The target is a cupin domain-containing protein from Bradyrhizobium.

Target sequence: MKMVLGIALASMLATAASAQDSPFRKELKRGDLTGTNMEIITSISELKPGDVSMRHIHHGDESYYFLEGGTIELPDGKQMPIPTGTVGLNVRDTPHGAYKVVGDKTIKLLTVHIVDKGKPLYDSPPK

Starting minibinder sequence: MEITQDVLWKFQVIVDGAKPLPTREELRDFKRAAKRSRNGYLRQQAEWLAREIEADLKEQEARQ

Backbone model:
């Protein structure tokens, strides 16, 4: 039986499937969620005054903790303070994240996503 | 126009329903600006917003 060493070039076309990824997010760790076909992703996001977070969903749940709070403007123009230590949960397929950072403080948050493997982390809300 | 985060926010506000839909001319200008943008993130967000607004305009027009 002869072994043929063929070098496949198909891996050269891996797309940067970050079409909906955030420029504010720095991924710290990613791994398989044991016993599932999901993955768990830990990240830090930093948004400076004037930065805009766009409305999106995730294909799984997101838990977040504001390491450094600030003030945001909502789409209706209302401003909302976010205290340091604010926590929350975005449930699978729930639209969220539409705000503009205002004031003089950078917002910094820790996020943990538990999401379906093989799908983009950020996606457009369903229509 | 140039695609900036402020421009994206303006159109996000529209998609979220806090302001009226733009005219077809305004959408065309926004799409043209998105194609010219050299910032990959801003362009991708603008193109996504444009698709959402197109869908909303088609729905509105179909009801007339």
């Amino acid at each position: 039986m002869k072994m043929v060493l063929g070098i496949a070039l198909a891996s050269m076309l891996a797309t940067a499937a970050s079409a909906q990824d955030s420029p504010f997010r720095k991924e710290l760790k990613r791994g398989d969620l044991t016993g599932t076909n999901m993955e768990i992703i830990t990240s830090i996001s930093e948004l400076k005054p004037g930065d805009v977070s766009m409305r999106h969903i995730h294909h799984g749940d997101e838990s977040y903790y504001f390491l450094e709070g600030g003030t945001i403007e909502l789409p209706d123009g209302k401003q909302m303070p976010i205290p340091t230590g604010t926590v929350g949960l975005n449930v699978r397929d729930t639209p969220h994240g539409a705000y503009k950072v205002v004031g003089d403080k950078t917002i910094k948050l820790l996020t943990v996503h538990i999401v379906d493997k093989g799908k983009p982390l950020y996606d457009s809300p369903p229509k | 126009m140039e695609i900036t985060q402020d421009v994206l926010w303006k159109f996000q506000v529209i998609v979220d329903g806090a302001k009226p839909l733009p005219t077809r001319e305004e959408l065309r200008d926004f799409k043209r600006a998105a194609k010219r943008s050299r910032n990959g993130y801003l362009r991708q967000q603008a193109e996504w917003l444009a698709r959402e607004i197109e869908a909303d305009l088609k729905e509105q027009e179909a009801r007339q």

The structures and binding effects described here are all inferred by computation, not observed in experiments.

## Leucine at position 9

What happens with leucine in place of Trp9, in the binder's first helix? Predicted affinity falls sharply. The tryptophan lies against the target's Val52, Leu74, Pro75, Ala98, Tyr99 and Lys100 and hydrogen-bonds to its Glu73, whereas the variant cannot be placed reliably. Leucine is hydrophobic too, but probably cannot replace a broad ring that also donates a hydrogen bond.

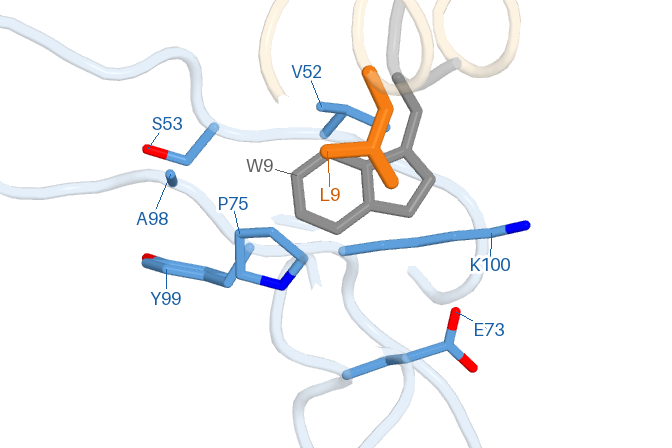
Leucine (orange) in place of the binder's Trp9 (gray), with target residues in blue, including Val52, Glu73 and Tyr99. These views use one predicted model apiece and draw its polar contacts as dashes; the text goes by what most predictions agree on, which may be fewer bonds.

## Positions 9 and 52

How about valine in place of Trp9, with alanine in place of Glu52 in the third helix? The pair is strongly disfavored by the calculation, and the starting design remains the current lead. No dependable binding mode emerges. Glu52 only grazes the target's Pro125 and Lys127, so the missing tryptophan is the likelier cause, though the mutations are not separated.

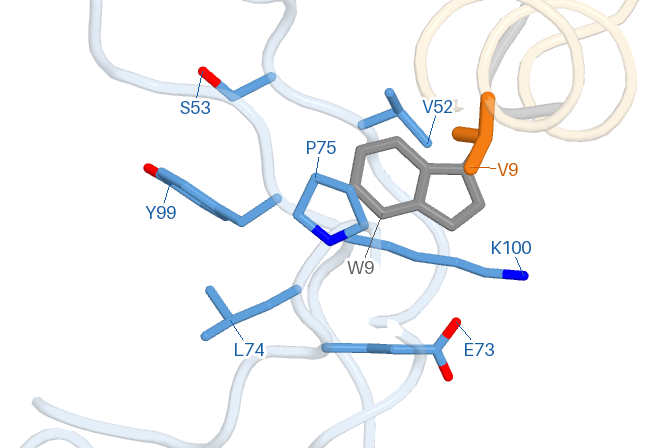
Valine in place of Trp9, overlaid on the earlier pose near target Val52, Glu73 and Leu74.

## Positions 16 and 52

Suppose we put glutamate in place of Asp16, in the first helix, and glutamine in place of Glu52? This variant is predicted to bind more tightly and becomes the current lead. Glu16 keeps the aspartate's salt bridge to target Arg55 and its contact with Pro75. Gln52 rests more fully against target Lys127, while the binder's Gln12 loses a hydrogen bond to the Arg55 backbone. The longer acid may reach the arginine more comfortably, but either mutation could be responsible.

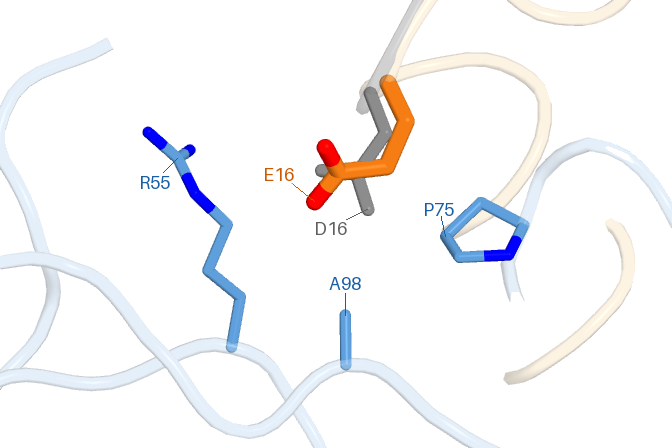
Glutamate in place of Asp16, beside target Arg55, Pro75 and Ala98.

## Lysine at position 16

What does lysine in place of Glu16 do? It is predicted to destabilize the complex severely. The salt bridge to target Arg55 is no longer possible, and the binder's placement becomes uncertain. A positive side chain facing a positive arginine plausibly turns attraction into repulsion.

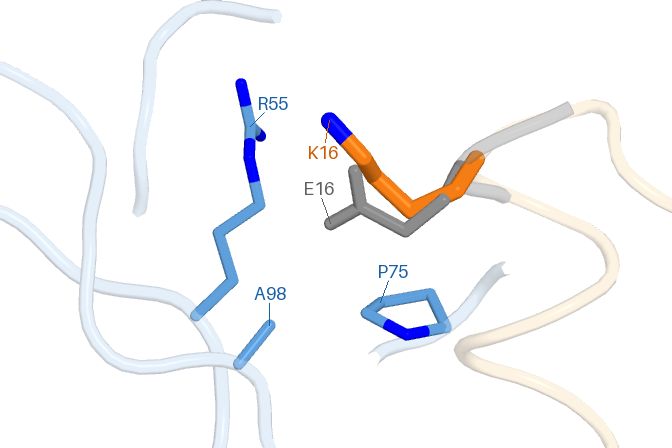
Lysine in place of Glu16, with target Arg55, Pro75 and Ala98.

## Leucine at position 18

And leucine in place of Ala18, in the loop after the first helix? The mutation is computed to be unfavorable, so alanine stays. Alanine just brushes the target's Pro75 and Asp76, while leucine presses against both. The added contact does not explain the result, although covering a charged aspartate with hydrocarbon may carry a cost.

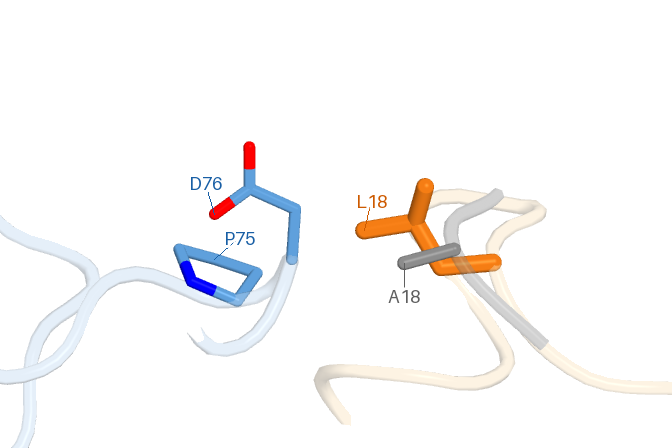
Leucine in place of Ala18, next to target Pro75 and Asp76.

## Positions 13 and 45

What follows from alanine in place of Val13, in the first helix, and asparagine in place of Gln45, in the third? Predicted affinity rises, and both mutations are carried forward. Ala13 gives up most of valine's contact with target Pro75, while Asn45, like glutamine, meets target Met54. Elsewhere, the binder's Ala18 settles against target Asp76, and its Tyr41 gains a hydrogen bond to the backbone of target Val52. Smaller side chains may let their neighbors seat better, though neither mutation can be credited alone.

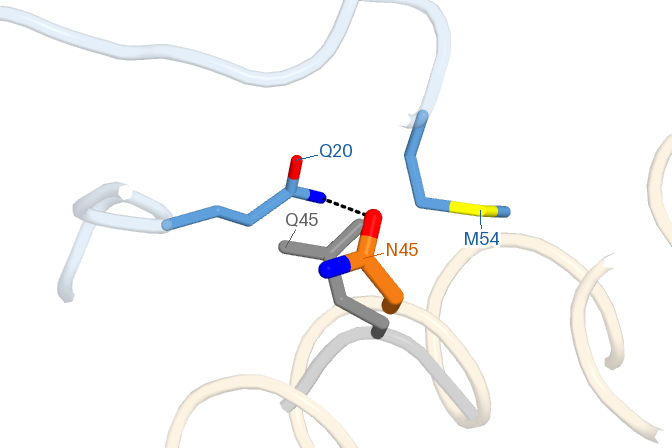
Asparagine in place of Gln45, with target Gln20 and Met54.

## Valine at position 12

How does valine in place of Gln12, in the first helix, fare? The variant is predicted to bind far more weakly. Both residues touch target Met54, but the surroundings shift. Although the binder's aromatic residues gain some packing, its Gln5 loses packing against target Asp51 and a hydrogen bond to the Val52 backbone, and its Asp6 loses a salt bridge to target Lys100. Valine branches close to the backbone and suits helices poorly, which may disturb this stretch.

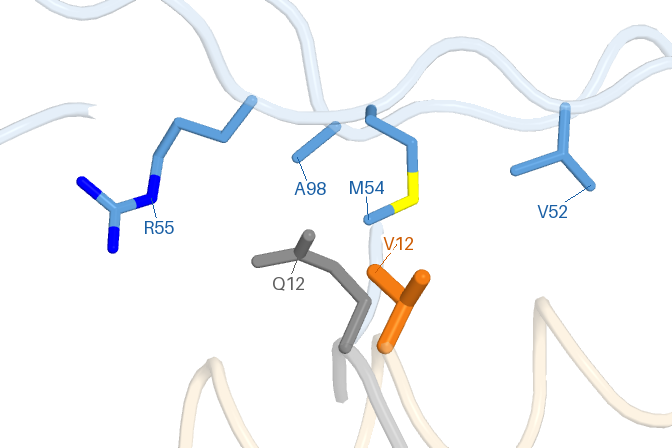
Valine in place of Gln12, among target Val52, Met54, Arg55 and Ala98.

## Positions 6 and 16

What if the first helix carries glutamate in place of Asp6 and tyrosine in place of Glu16? The calculation strongly disfavors the combination. Glu6 finds no lasting partner where aspartate pairs with target Lys100. Tyr16 hydrogen-bonds to target Arg55 and lies against it, Pro75 and Ala98, but has no charge. The extra packing apparently cannot make up for the lost salt bridges.

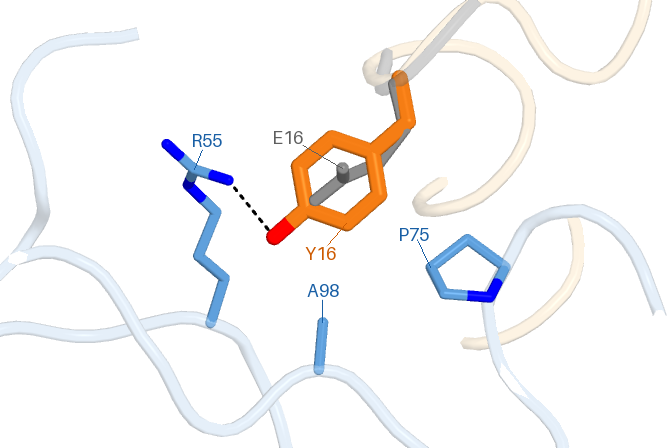
Tyrosine in place of Glu16, alongside target Arg55, Pro75 and Ala98.

## Positions 45 and 48

In the third helix, what comes of isoleucine in place of Asn45 and threonine in place of Trp48? Predicted affinity falls steeply. Trp48 covers the target's Ser124 and Pro125 and hydrogen-bonds to the proline's backbone; threonine offers only a hydrogen bond to Ser124. Ile45 still meets target Met54, but the binder's Tyr41 loses its bond to target Val52. Either loss could matter.

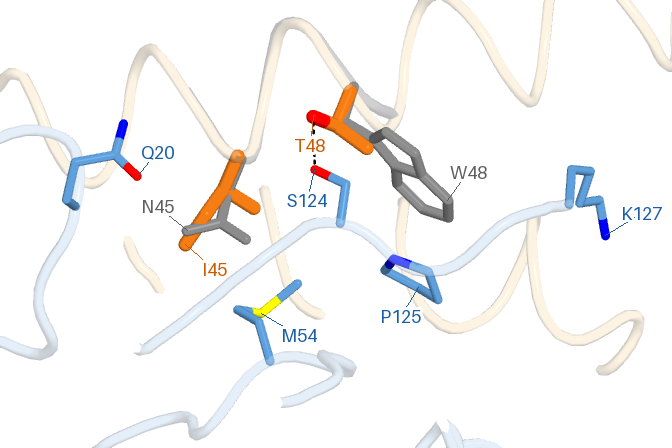
Threonine in place of Trp48 and isoleucine in place of Asn45, near target Met54, Ser124 and Pro125.

## Positions 12 and 41

What would you expect from histidine in place of Gln12, with leucine in place of Tyr41 in the third helix? Together they are computed to be highly unfavorable. In the current lead, Gln12 touches target Met54, and Tyr41 leans on target Pro23 while bonding to the Val52 backbone. The variant has no trustworthy docked arrangement. Leucine's side chain cannot make that bond, but histidine may share the blame.

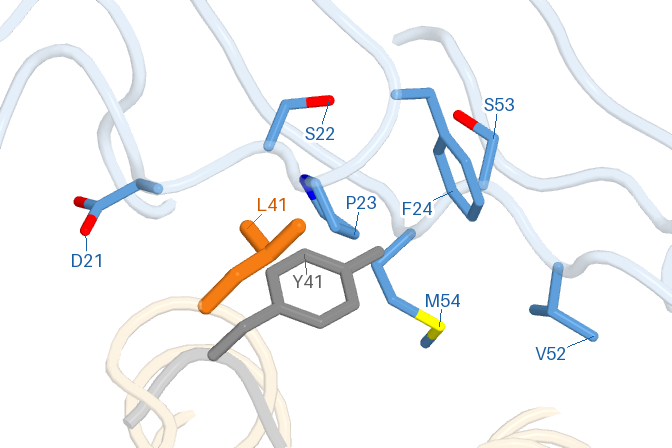
Leucine in place of Tyr41, with target Pro23, Phe24 and Val52.

## Tyrosine at position 44

What about tyrosine in place of Gln44, in the third helix? It is predicted to stabilize the complex and joins the current lead. Glutamine contacts the target's Ser18 and Gln20, bonding to the latter's backbone. Tyrosine lies against target Ala19 and Gln20 and hydrogen-bonds to both Gln20 and Ser124. Its rigid ring and hydroxyl seem well suited to bridging loops from opposite ends of the target's sequence.

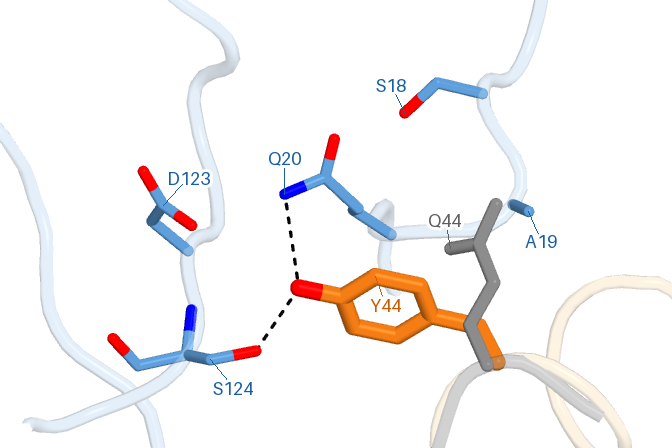
Tyrosine in place of Gln44, near target Ala19, Gln20 and Ser124.

## Glutamate at position 41

How does the binder respond to glutamate in place of Tyr41? It is predicted to bind much more weakly. Tyrosine supplies a ring for target Pro23 and a hydrogen bond to the Val52 backbone, and with glutamate the model reaches no convincing complex. A carboxylate is probably a poor substitute, being neither aromatic nor a hydrogen-bond donor.

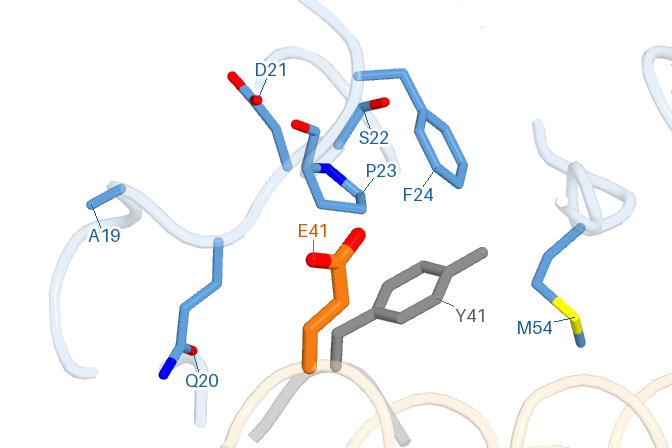
Glutamate in place of Tyr41, with target Asp21, Pro23 and Phe24.

## Serine at position 45

Which way does serine in place of Asn45 move things? Predicted affinity falls a long way. Serine keeps the contact with target Met54, which the binder's Tyr41 now touches too, but the binder's Tyr44 loses its contact with target Ala19 and its hydrogen bond to Gln20. The cost may therefore be indirect, paid by a neighbor.

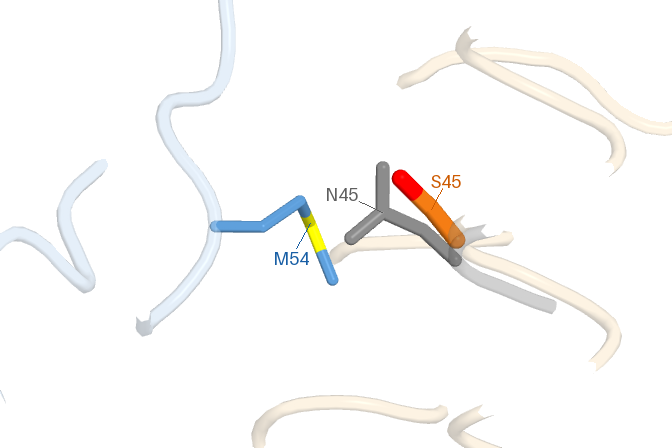
Serine in place of Asn45, beside target Met54.

## Positions 44 and 45

What results from lysine in place of Tyr44 and glutamine in place of Asn45? This variant is disfavored by the calculation. Lys44 reaches target Ala19 but lacks tyrosine's hydrogen bonds to Gln20 and Ser124. Gln45 still contacts target Met54, yet the bond from binder Tyr41 to target Val52 disappears. That bond is also absent in the isoleucine variant, hinting that bulk at position 45 interferes with it.

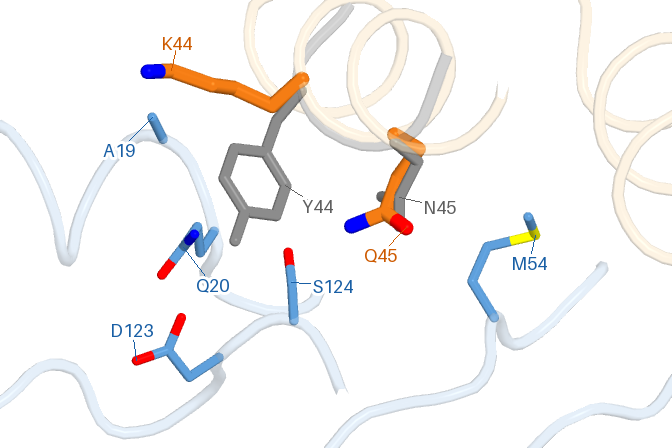
Lysine in place of Tyr44 and glutamine in place of Asn45, with target Ala19, Gln20, Met54 and Ser124.

## Positions 12 and 45

Suppose we combine methionine in place of Gln12 with serine in place of Asn45? The pair is predicted to destabilize the complex greatly. Both positions still touch target Met54, but binder Gln5 loses its packing against target Val52, binder Asp6 its salt bridge to Lys100, and binder Leu8 its contact with Met54. Serine alone is already strongly disfavored, so this says little about methionine.

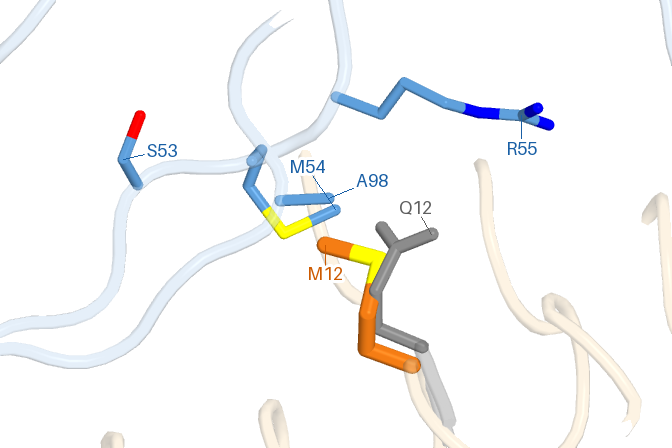
Methionine in place of Gln12, among target Ser53, Met54, Arg55 and Ala98.

## Glutamate at position 9

What is the effect of glutamate in place of Trp9? It is computed to be very unfavorable. The ring that spans the target's surface around Val52, Leu74 and Tyr99 is gone, and no reliable placement remains. A negative charge probably fits badly on this largely nonpolar patch, especially beside target Glu73.

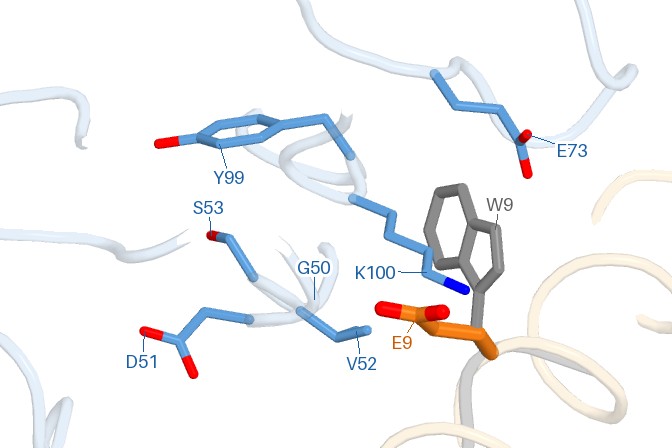
Glutamate in place of Trp9, overlaid on the earlier pose near target Val52, Glu73 and Lys100.

## Methionine at position 12

And methionine in place of Gln12, by itself? The calculation favors it, making this variant the current lead. Methionine keeps glutamine's contact with target Met54 and adds Pro75. The binder's Tyr41 gains contact with target Phe24, although Glu16 and Trp48 each shed some packing. A flexible, unbranched hydrophobic chain may fit where valine does not, and the earlier pairing with serine evidently masks the predicted benefit.

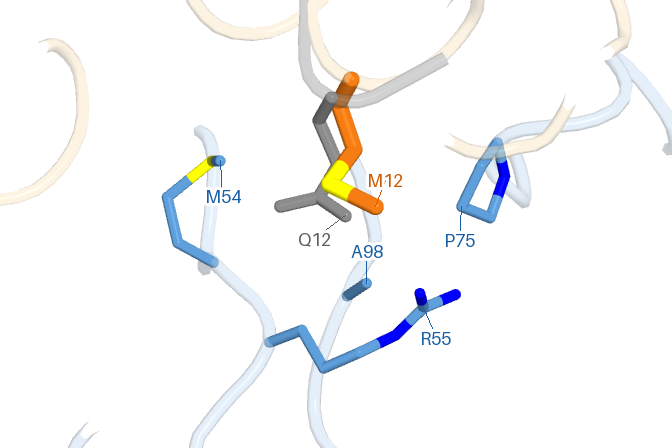
Methionine in place of Gln12, with target Met54, Arg55, Pro75 and Ala98.

## Positions 41 and 52

Where do histidine in place of Tyr41 and glutamate in place of Gln52 take us? Predicted affinity falls markedly. Glu52 forms a salt bridge with target Lys127, which glutamine now only skims. His41 keeps target Pro23 and bonds to the backbone of Ala19 and Asp21, but gives up Phe24 and the Val52 bond. The binder's Met12 also shifts off target Pro75. Losing tyrosine is a plausible cause, though the pair leaves this unproven.

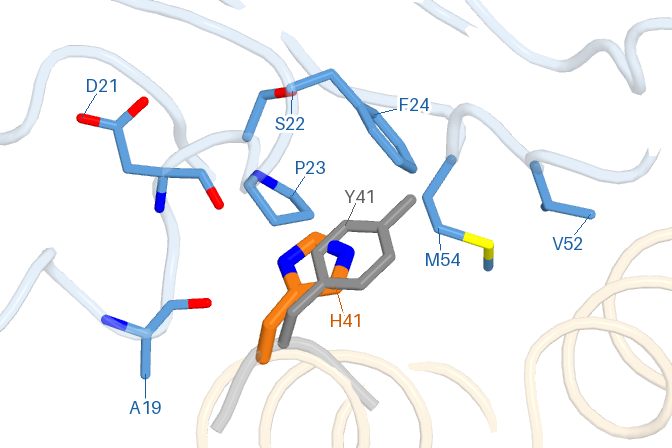
Histidine in place of Tyr41, near target Ala19, Asp21, Pro23 and Val52.

## Positions 16 and 49

What happens with asparagine in place of Glu16 and, in the third helix, valine in place of Leu49? The variant is predicted to bind far more weakly and is not kept. Asn16 reduces the salt bridge with target Arg55 to a hydrogen bond, and Val49 scarcely reaches target Met54, against which leucine rests. The binder's Met12 trades target Pro75 for Arg55. Lost charge and lost packing may both contribute.

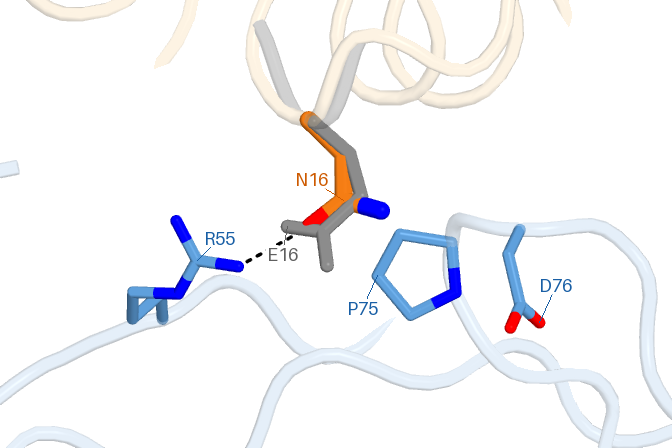
Asparagine in place of Glu16, beside target Arg55, Pro75 and Asp76.

## What this target asks of a binder

The best design overall has methionine in place of Gln12, alanine in place of Val13, glutamate in place of Asp16, tyrosine in place of Gln44, asparagine in place of Gln45 and glutamine in place of Glu52. It is predicted to bind far more tightly than the starting design, and its interface is modelled with confidence.

Final sequence: MEITQDVLWKFMAIVEGAKPLPTREELRDFKRAAKRSRNGYLRYNAEWLARQIEADLKEQEARQ

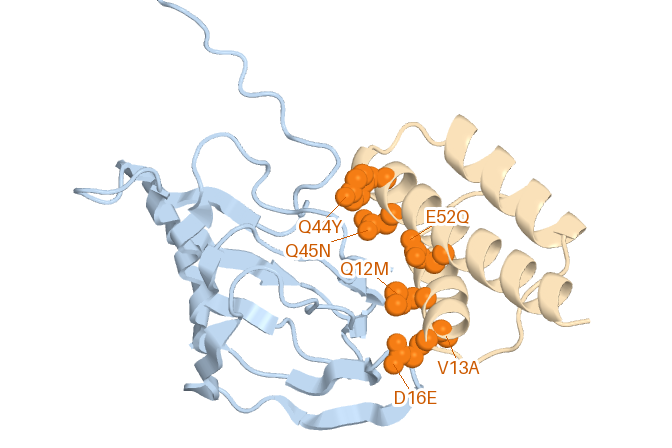
The final complex, with the target pale blue, the binder pale orange and the side chains that differ from the start as orange spheres.

The predictions favor a binder anchored by aromatic residues that also make hydrogen bonds: Trp9 on the target's patch around Val52, Leu74 and Glu73, Tyr41 by Pro23, Phe24 and the Val52 backbone, and Tyr44 between Gln20 and Ser124. Binder Trp48 on target Pro125 also looks useful, though it is changed only in a pair.

Around the target's Met54, they favor the binder's hydrophobic Leu8, Met12 and Leu49 together with a compact Asn45, with direct evidence at positions 12 and 45. Acidic binder residues meet the target's positive charges: Asp6 with Lys100, Glu16 with Arg55 and the untested Asp56 with Lys127. Binder Gln5, also untested, hydrogen-bonds to target Asp51 and Val52.

The calculations argue against replacing Trp9 or Tyr41, giving up the negative charge at 16, or introducing valine at 12, leucine at 18 or serine at 45. A new contact does not guarantee higher predicted affinity, so judge each mutation by what happens across the whole interface.